# Minibinder variants against cyclic pyranopterin monophosphate synthase

The target was a bacterial cyclic pyranopterin monophosphate synthase.

Target sequence: MPNKLSHLDEHGRARMVDVSHKPDTERIAVARGEVRMKKETLELIRAGQIKKGDVLTVAQIAGITASKRTSDLIPLCHPLPLSKIDVELALEDSLPGVVITATAKATGKTGVEMEALTAVSVAALTIYDMAKAAEKTMQIQNIRLVEKHGGQSGDVVNE

Starting binder, the first working design: GEFERLKAQMAELLRKFNAQGGASKADADRMQEIHNKLMEMVKNNKRKRKKLIKMVIEELSKASSDFAIGLALEILEQVLALSQ

The predicted pose of the binder on its target:
Amino acid sequence: MPNKLSHLDEHGRARMVDVSHKPDTERIAVARGEVRMKKETLELIRAGQIKKGDVLTVAQIAGITASKRTSDLIPLCHPLPLSKIDVELALEDSLPGVVITATAKATGKTGVEMEALTAVSVAALTIYDMAKAAEKTMQIQNIRLVEKHGGQSGDVVNE
Amino acid sequence: GEFERLKAQMAELLRKFNAQGGASKADADRMQEIHNKLMEMVKNNKRKRKKLIKMVIEELSKASSDFAIGLALEILEQVLALSQ
């Protein structure tokens, strides 16, 4: 079968890559991203003066929740129960803006980098949505995988 | 104190519900009772409110069951509404 497409099932449809033969290992991925904003908007978030509520807490919850639904959002991403997903948000005056760091962990046959990236992405969208009355020019930027541990590819560190 | 004890009991039930993918009637009734008591204790206490939110977020971060995730989110929505 020299021309067999690994993503097609017996009915000619797309399929996820088969990882059933890989060993279960602890998989860890860290993603980071930023929401850049005016200093004035950042100070409203710091002071808890955004009318829609506690921006950082709501964004944290949104990122955690979205990571668990990554396979619903990314069509060929394999469903993977996370053992833990942490979303940390930090105010950064020098940016200025909010830095989002997500750490996803699972024991399984596939990596969790998409879960970490999804968490950062949706947390960023949530910050934008909650603060958009104060600033419509915020930029979601620099979403990237910064660390990956476990799996056959080995470890990756990318600051 | 009573707040920390009730908070720990809620965390334990959330972990149990996550492991089982559901709740017995007895455990659901116990969770509702614990939740009612905690809501009363945190409604006028910002420090306790933040501690409760932090605990439920920690359990949410570890949850894989749709039932446990939904319950944790409902608790968080109600606690966050107290600060509005």
């Amino acid at each position: 079968m020299p021309n067999k497409l690994s993503h097609l099932d017996e009915h000619g449809r797309a399929r996820m890559v088969d990882v059933s033969h890989k060993p279960d290992t602890e998989r860890i991925a860290v993603a980071r991203g930023e929401v850049r904003m005016k200093k004035e908007t950042l100070e409203l978030i710091r002071a808890g003066q955004i009318k829609k509520g506690d921006v950082l807490t709501v964004a944290q919850i949104a990122g955690i929740t979205a990571s668990k639904r990554t396979s619903d959002l990314i069509p060929l991403c394999h469903p993977l129960p996370l053992s833990k997903i942490d979303v940390e948000l930090a105010l950064e005056d020098s940016l200025p803006g909010v830095v989002i760091t997500a750490t996803a962990k699972a024991t399984g046959k596939t990596g969790v980098e998409m879960e970490a990236l999804t968490a950062v992405s949706v947390a960023a969208l949530t910050i934008y949505d909650m603060a958009k009355a104060a600033e419509k020019t915020m930029q979601i930027q620099n979403i990237r995988l910064v660390e990956k541990h476990g799996g056959q590819s080995g470890d990756v560190v990318n600051e | 104190g009573e707040f920390e004890r009730l908070k720990a009991q809620m965390a334990e039930l959330l972990r149990k519900f996550n492991a089982q993918g559901g709740a017995s009637k007895a455990d659901a009734d116990r969770m509702q009772e614990i939740h009612n008591k905690l809501m009363e204790m945190v409604k006028n206490n910002k420090r306790k409110r933040k501690k409760l939110i932090k605990m439920v977020i920690e359990e949410l971060s570890k949850a894989s069951s749709d039932f446990a995730i939904g319950l944790a989110l409902e608790i968080l929505e109600q606690v966050l509404a107290l600060s509005q």

Every structure, contact and effect on binding described here was computed with a structure prediction model and its scoring of the interface; none was measured.

## Helix 3 along the target strand

The first variant carried two mutations in binder helix 3, L60→I and S61→M. In the starting binder, L60 lay against target I64, and its backbone hydrogen-bonded to target K68. S61 made backbone hydrogen bonds to target K68 and I85 and also rested on I85. The calculation strongly disfavored the pair, and the working design stayed as it was. The model could not place this variant with confidence, so no new contacts can be read. A likely contributor is the bulk of methionine where a small serine had sat close to the strand, but the two mutations were not separated.

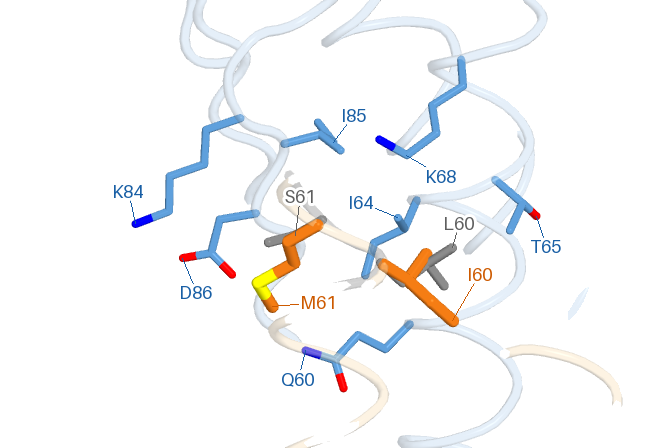
Close-up of L60→I and S61→M, with the old side chains in gray, the new ones in orange, and target residues Q60, I64, T65, K68, K84, I85 and D86 in blue. Only one of the repeated predictions is pictured each time, with dashes for its possible hydrogen bonds; the description keeps to bonds found in a majority of the models.

The next variant combined K62→M, in helix 3, with S64→N, in the loop that follows it. K62 had lain against target K84, and S64 had only grazed target L82. This variant ranked higher than the working design, and both mutations were carried forward. M62 still rested on K84, while N64 lightly touched both P81 and L82 of the target, in a somewhat shifted pose. Replacing lysine with methionine probably helped by removing a like charge facing K84 while keeping a long side chain there, though N64 may have contributed.

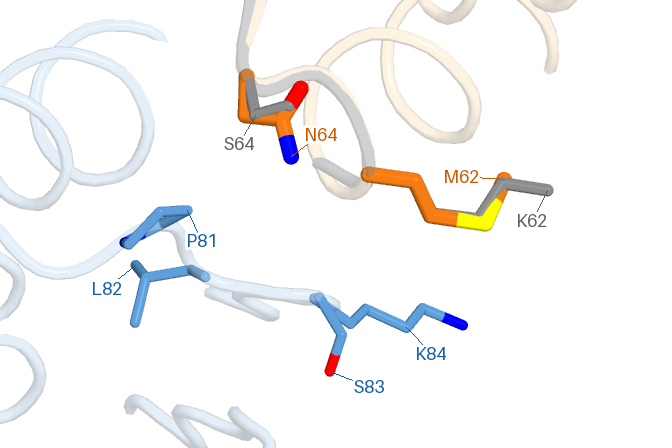
Close-up of K62→M and S64→N, with target residues P81, L82, S83 and K84 drawn.

## Helix 4 and the target's helical surface

Three mutations came next: I57→L in helix 3, and I69→K and L80→A in helix 4. In the working design, I57 was in contact with target Q60 and I61, I69 with target K68, and L80 only lightly with target T57 and I61. The variant ranked far lower and was set aside. Its predicted placement was too uncertain for its contacts to be interpreted. One plausible penalty is K69, which would bring a positive charge towards target K68, but the blame cannot be divided among the three.

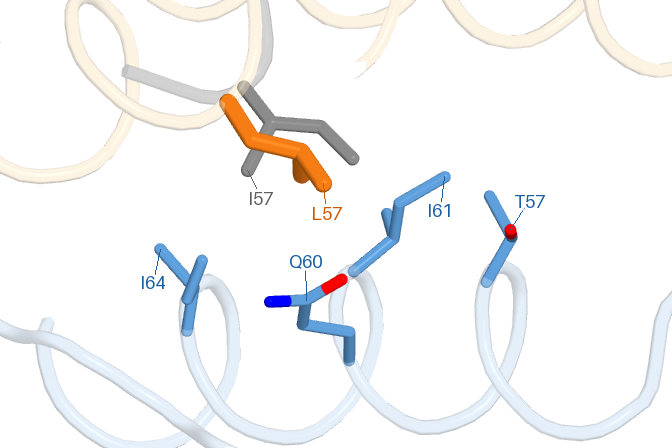
Close-up of I57→L, with target residues T57, Q60, I61 and I64 drawn.

The following variant joined D66→E and L73→V, both in helix 4, to S83→Q near the binder's C-terminus. D66 and S83 had no steady contact with the target, and L73 made only slight contact with target I61 and T65. The calculation favored this set, and all three mutations entered the working design. The pose shifted again. E66 still had no steady contact, V73 kept only a faint touch on T65, and Q83 gained an equally faint one on target D54. These small changes do not explain the improvement.

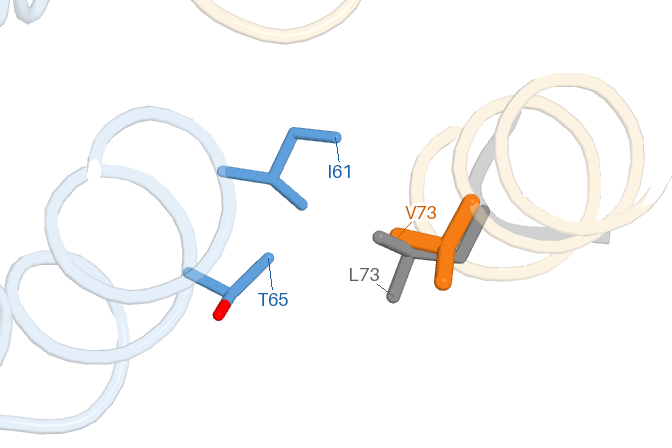
Close-up of L73→V, with target residues I61 and T65 drawn.

A63→L, in the loop, was then paired with L80→K, in helix 4. A63 contributed a backbone hydrogen bond to target K68, and L80 now lay firmly against target T57. The pair was disfavored by a wide margin and was not kept. L63 retained the backbone bond and N64 pressed more closely on P81, but K80 only brushed target V58, and E58 of the binder lost its salt bridge with target K84. Exchanging a greasy side chain for a charged one at position 80 may have weakened that end of helix 4, although L63 cannot be cleared.

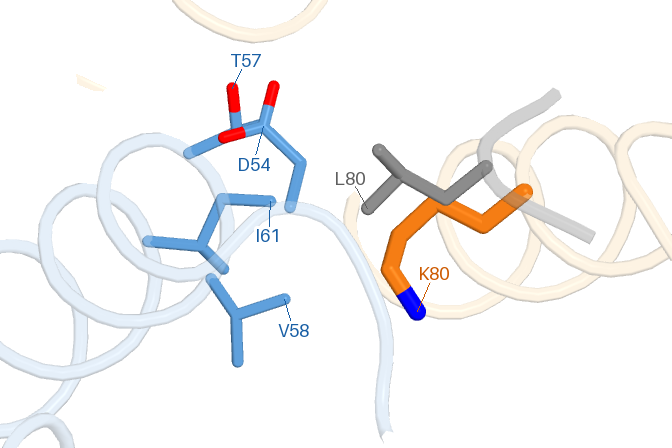
Close-up of L80→K, with target residues D54, T57, V58 and I61 drawn.

## The strand residues K84, I85 and D86

Helix 3 was changed next at two positions, with I57→V and S61→L. I57 covered target Q60 and I61, while S61 exchanged a backbone-to-backbone hydrogen bond with target I85. The variant ranked far below the working design, which was left unchanged. Once more the model gave no dependable placement. Valine is smaller than isoleucine and leucine much larger than serine, so a poorer fit at either position could be responsible.

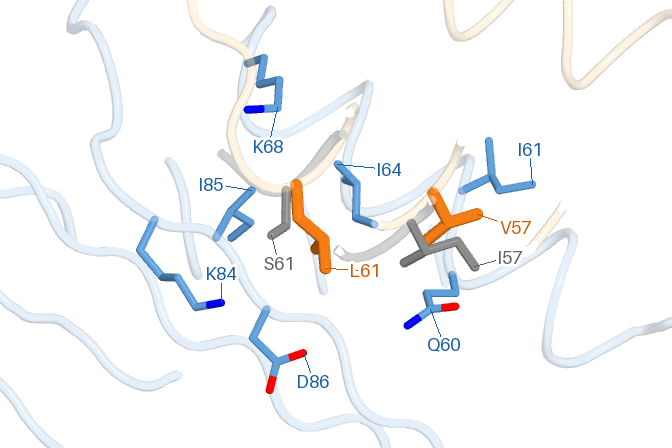
Close-up of I57→V and S61→L, with target residues Q60, I61, I64, K68, K84, I85 and D86 drawn.

Another variant placed S61→E beside M62→H. The serine still held its backbone bond to I85, and M62 lay against K84. Together these mutations were disfavored, though less severely than the previous pair, and neither was kept. E61 preserved the backbone bond and rested on I85, and H62 stayed on K84 while its side chain hydrogen-bonded to the backbone of target S83. The pose moved, however, and the salt bridge between E58 and K84 disappeared. E61 also came near target D86, where two negative charges would be expected to repel each other.

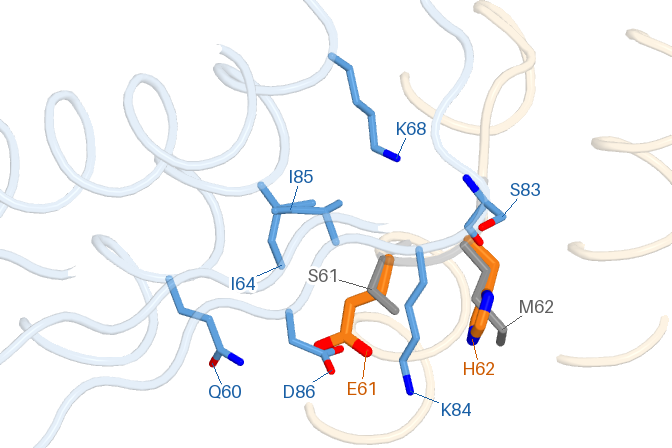
Close-up of S61→E and M62→H, with target residues Q60, I64, K68, S83, K84, I85 and D86 drawn.

The same methionine was changed differently in a variant with M62→E and L80→H. M62 was in contact with K84, and L80 with T57. The combination ranked far lower, and the working design was retained. On paper its contacts looked respectable: E62 formed a salt bridge with K84, while H80 lay against target G53 and V58 and its side chain hydrogen-bonded to the backbone of D54. The pose had shifted and the contact with T57 was gone, but the listed contacts do not account for so large a drop.

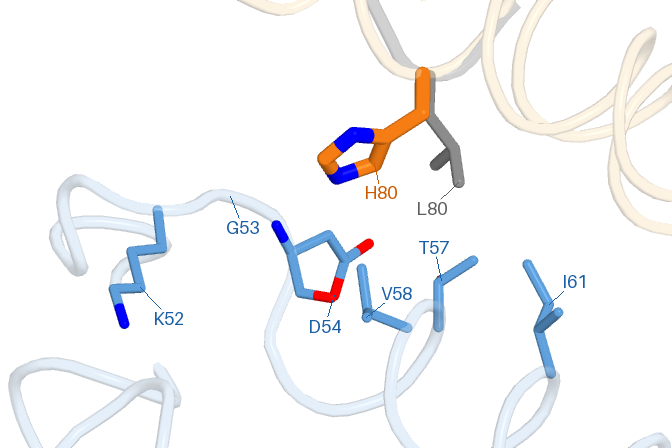
Close-up of M62→E with L80→H, centered on L80→H, with target residues K52, G53, D54, T57, V58 and I61 drawn.

E58→Y was then combined with N64→G. E58 formed a salt bridge with target K84, despite lying near the like-charged D86, and N64 lightly touched P81 and L82. The variant ranked lower, so neither mutation was adopted. Y58 merely grazed K84, G64 had no steady contact, and M62 no longer rested on K84. Loss of the charge pairing at position 58 is a reasonable explanation, with the missing side chain at position 64 as a possible second cause.

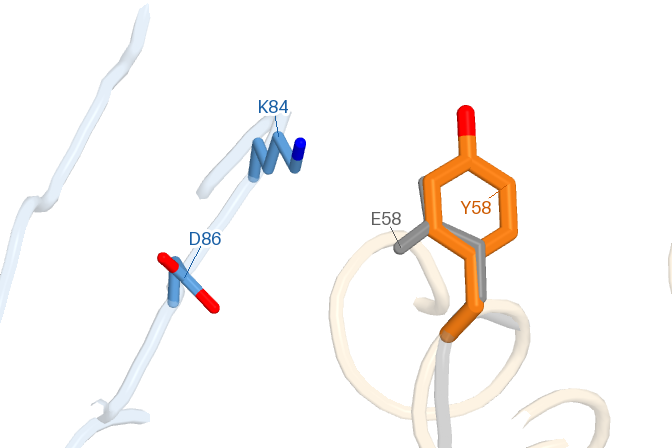
Close-up of E58→Y, with target residues K84 and D86 drawn.

## The connecting loop and the helix 4 contacts

Three positions changed together in A63→S, I69→L and L76→W. A63 supplied its backbone hydrogen bond to K68, I69 lay against the same target lysine, and L76 was in contact with target I61. The calculation rejected this variant heavily, and the working design stood. No reliable pose was available for comparison. Tryptophan is far bulkier than leucine and may not have fitted against I61, but the other two mutations could also have mattered.

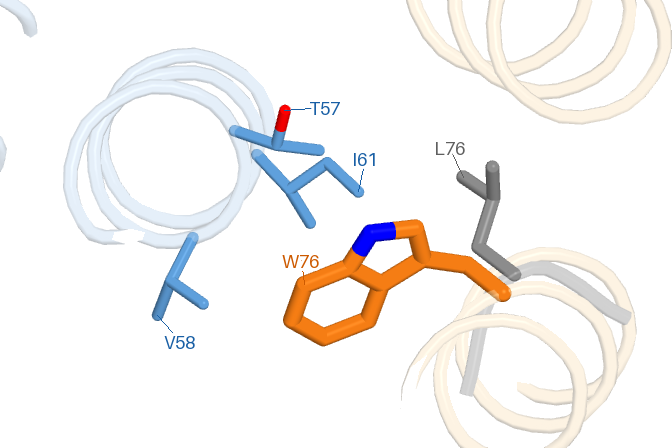
Close-up of L76→W, with target residues T57, V58 and I61 drawn.

N64→F and E66→Y followed. N64 had its slight contacts with P81 and L82, and E66 had no steady contact. This variant fell far below the working design and was discarded. F64 touched the same two residues just as lightly, and Y66 added faint contacts with target R69 and D72. The contacts give no clear reason for the fall, but a large aromatic ring at position 64 evidently brought no firmer hold.

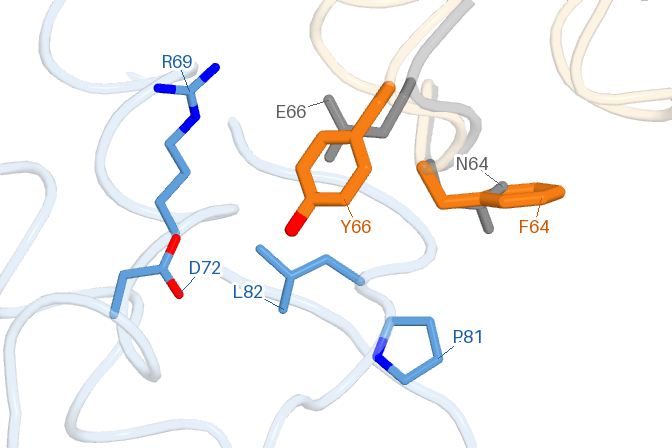
Close-up of N64→F and E66→Y, with target residues R69, D72, P81 and L82 drawn.

Helix 4 was altered again by L76→I and L80→K, at residues in contact with I61 and T57 respectively. The pair was strongly disfavored, leaving the working design in place. I76 remained against I61, whereas K80 had only light contact with D54, T57 and V58. Since the contact at position 76 survived, the charged side chain at position 80 is the likelier weakness, though not a proven one.

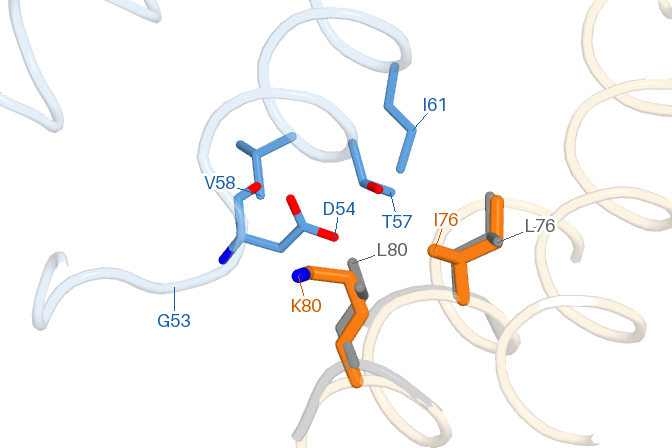
Close-up of L76→I and L80→K, with the old binder laid onto the new pose and target residues G53, D54, T57, V58 and I61 drawn.

N64→F returned in another pairing, this time with E66→T. The starting contacts were as before: slight ones from N64 to P81 and L82, and none that were steady from E66. The variant ranked far lower and was not carried forward. F64 now touched only P81, T66 touched nothing steadily, and the pose shifted. With two different partners at position 66, phenylalanine at 64 fared equally poorly, which suggests that its bulk suits this loop badly.

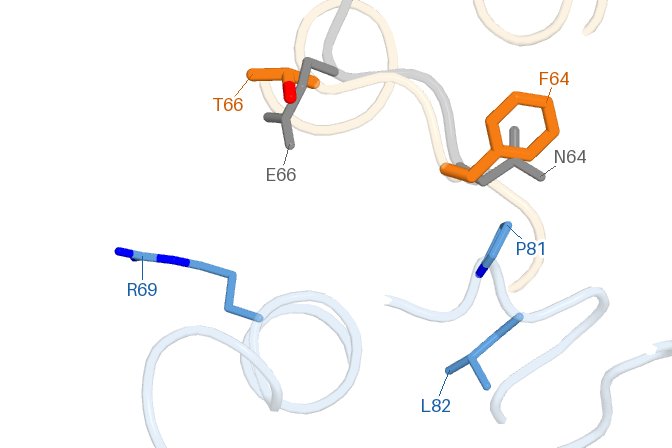
Close-up of N64→F and E66→T, with target residues R69, P81 and L82 drawn.

The next variant joined M10→E, in helix 1, to A63→V, in the loop. M10 had no steady contact with the target, and A63 made its backbone hydrogen bond to K68. The calculation favored the pair, and both mutations were added to the working design. E10 remained clear of the target and V63 kept the backbone bond. The visible gain was at neighboring N64, which now lay firmly against P81 and whose side chain hydrogen-bonded to the backbone of L82. V63 may have helped to settle the loop, but the effect of E10 was not isolated.

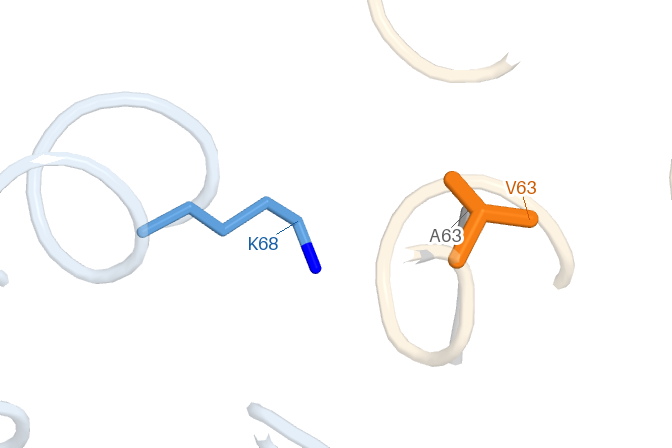
Close-up of A63→V, with target residue K68 drawn.

## Helix 3 and the loop beside P81

I53→S, L60→E and M62→S were made together in helix 3. I53 touched T57 slightly, L60 lay against I64 and T65 while its backbone bonded to K68, and M62 covered K84. The result ranked far lower and was dropped. Its pose was not trustworthy enough to show what replaced those contacts. All three mutations exchanged a hydrophobic side chain for a polar or charged one, which probably cost the helix much of its greasy contact.

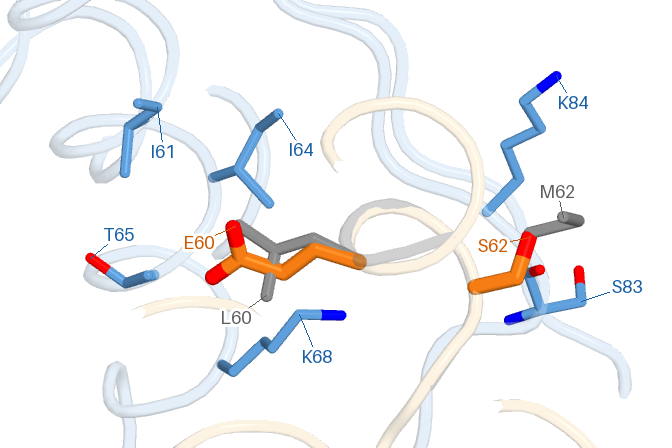
Close-up of L60→E and M62→S, with the variant laid onto the earlier design's pose and target residues I61, I64, T65, K68, S83 and K84 drawn.

A further variant combined E58→H with L60→F. E58 provided the salt bridge with K84, and L60 the contacts with I64, T65 and the K68 backbone bond. It ranked lower than the working design, which was kept. F60 preserved every one of those contacts and also lay against K68, but H58 had no steady contact. The lost salt bridge is therefore the more likely cause, in keeping with the result for E58→Y.

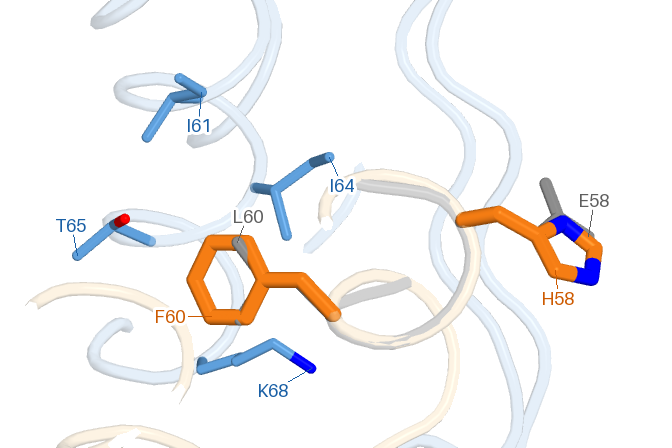
Close-up of E58→H and L60→F, with the old binder laid onto the new pose and target residues I61, I64, T65 and K68 drawn.

V63→A, N64→S and Q83→S returned three positions to their residues in the starting binder. V63 held the backbone bond to K68, N64 gripped P81 and the backbone of L82, and Q83 lightly touched D54. The calculation disfavored the triple change, and none of it was kept. A63 retained its backbone bond, but S64 only grazed L82 and S83 lost touch with D54. The shorter serine at position 64 probably gave up the most, as that was where the firmest contacts vanished.

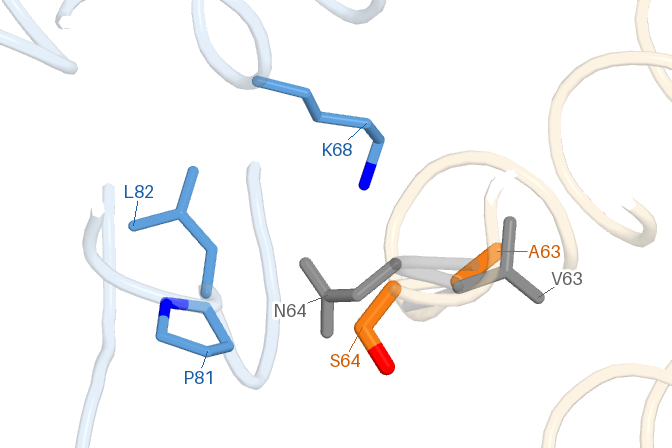
Close-up of V63→A and N64→S, with target residues K68, P81 and L82 drawn.

The best design overall was thus the one carrying M10→E, K62→M, A63→V, S64→N, D66→E, L73→V and S83→Q. It ranked far higher than the starting binder, and its interface was predicted with confidence.

Final design: GEFERLKAQEAELLRKFNAQGGASKADADRMQEIHNKLMEMVKNNKRKRKKLIKMVIEELSMVNSEFAIGLAVEILEQVLALQQ

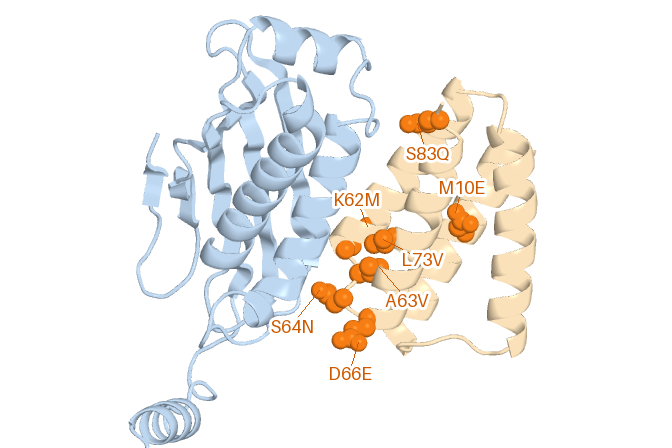
The whole final complex, with the target in pale blue, the binder in pale orange, and the side chains that differ from the start shown as orange spheres.

## What this target wants from a binder

The predictions favor a helix 3 that offers hydrophobic side chains to the target's helical surface and a small residue to its strand. I57, against Q60 and I61, did poorly as leucine or valine, and L60, against I64 and T65, did poorly as isoleucine or glutamate, always alongside other mutations. Phenylalanine at 60 kept the contacts, so its own effect remains open. At position 61, serine is the safest choice: methionine, leucine and glutamate all appeared in variants that ranked lower.

Near K84, the calculation favors a negative charge at position 58 and an uncharged, flexible methionine at 62. Both replacements of E58 lost the salt bridge and ranked lower. At 62, a second acid did not help even though it paired with K84, and histidine and serine also appeared in lower-ranking variants.

In the loop, asparagine at 64 is favored for its reach to P81 and L82; glycine, serine and especially phenylalanine are best avoided. Valine at 63 accompanied an improvement, but the backbone bond to K68 also survived with alanine or leucine.

Helix 4 appears to need hydrophobic residues at 69, 76 and 80, facing K68, I61 and T57. Every variant that replaced L80, whether with alanine, lysine or histidine, ranked far lower, though never with that mutation alone. Merely keeping hydrophobic character was no guarantee either, as the variants with L69, W76 and I76 showed. The gains seen with E10, E66, V73 and Q83 came in combinations, and their contacts do not explain them, so they are weaker guides than the residues that hold the interface.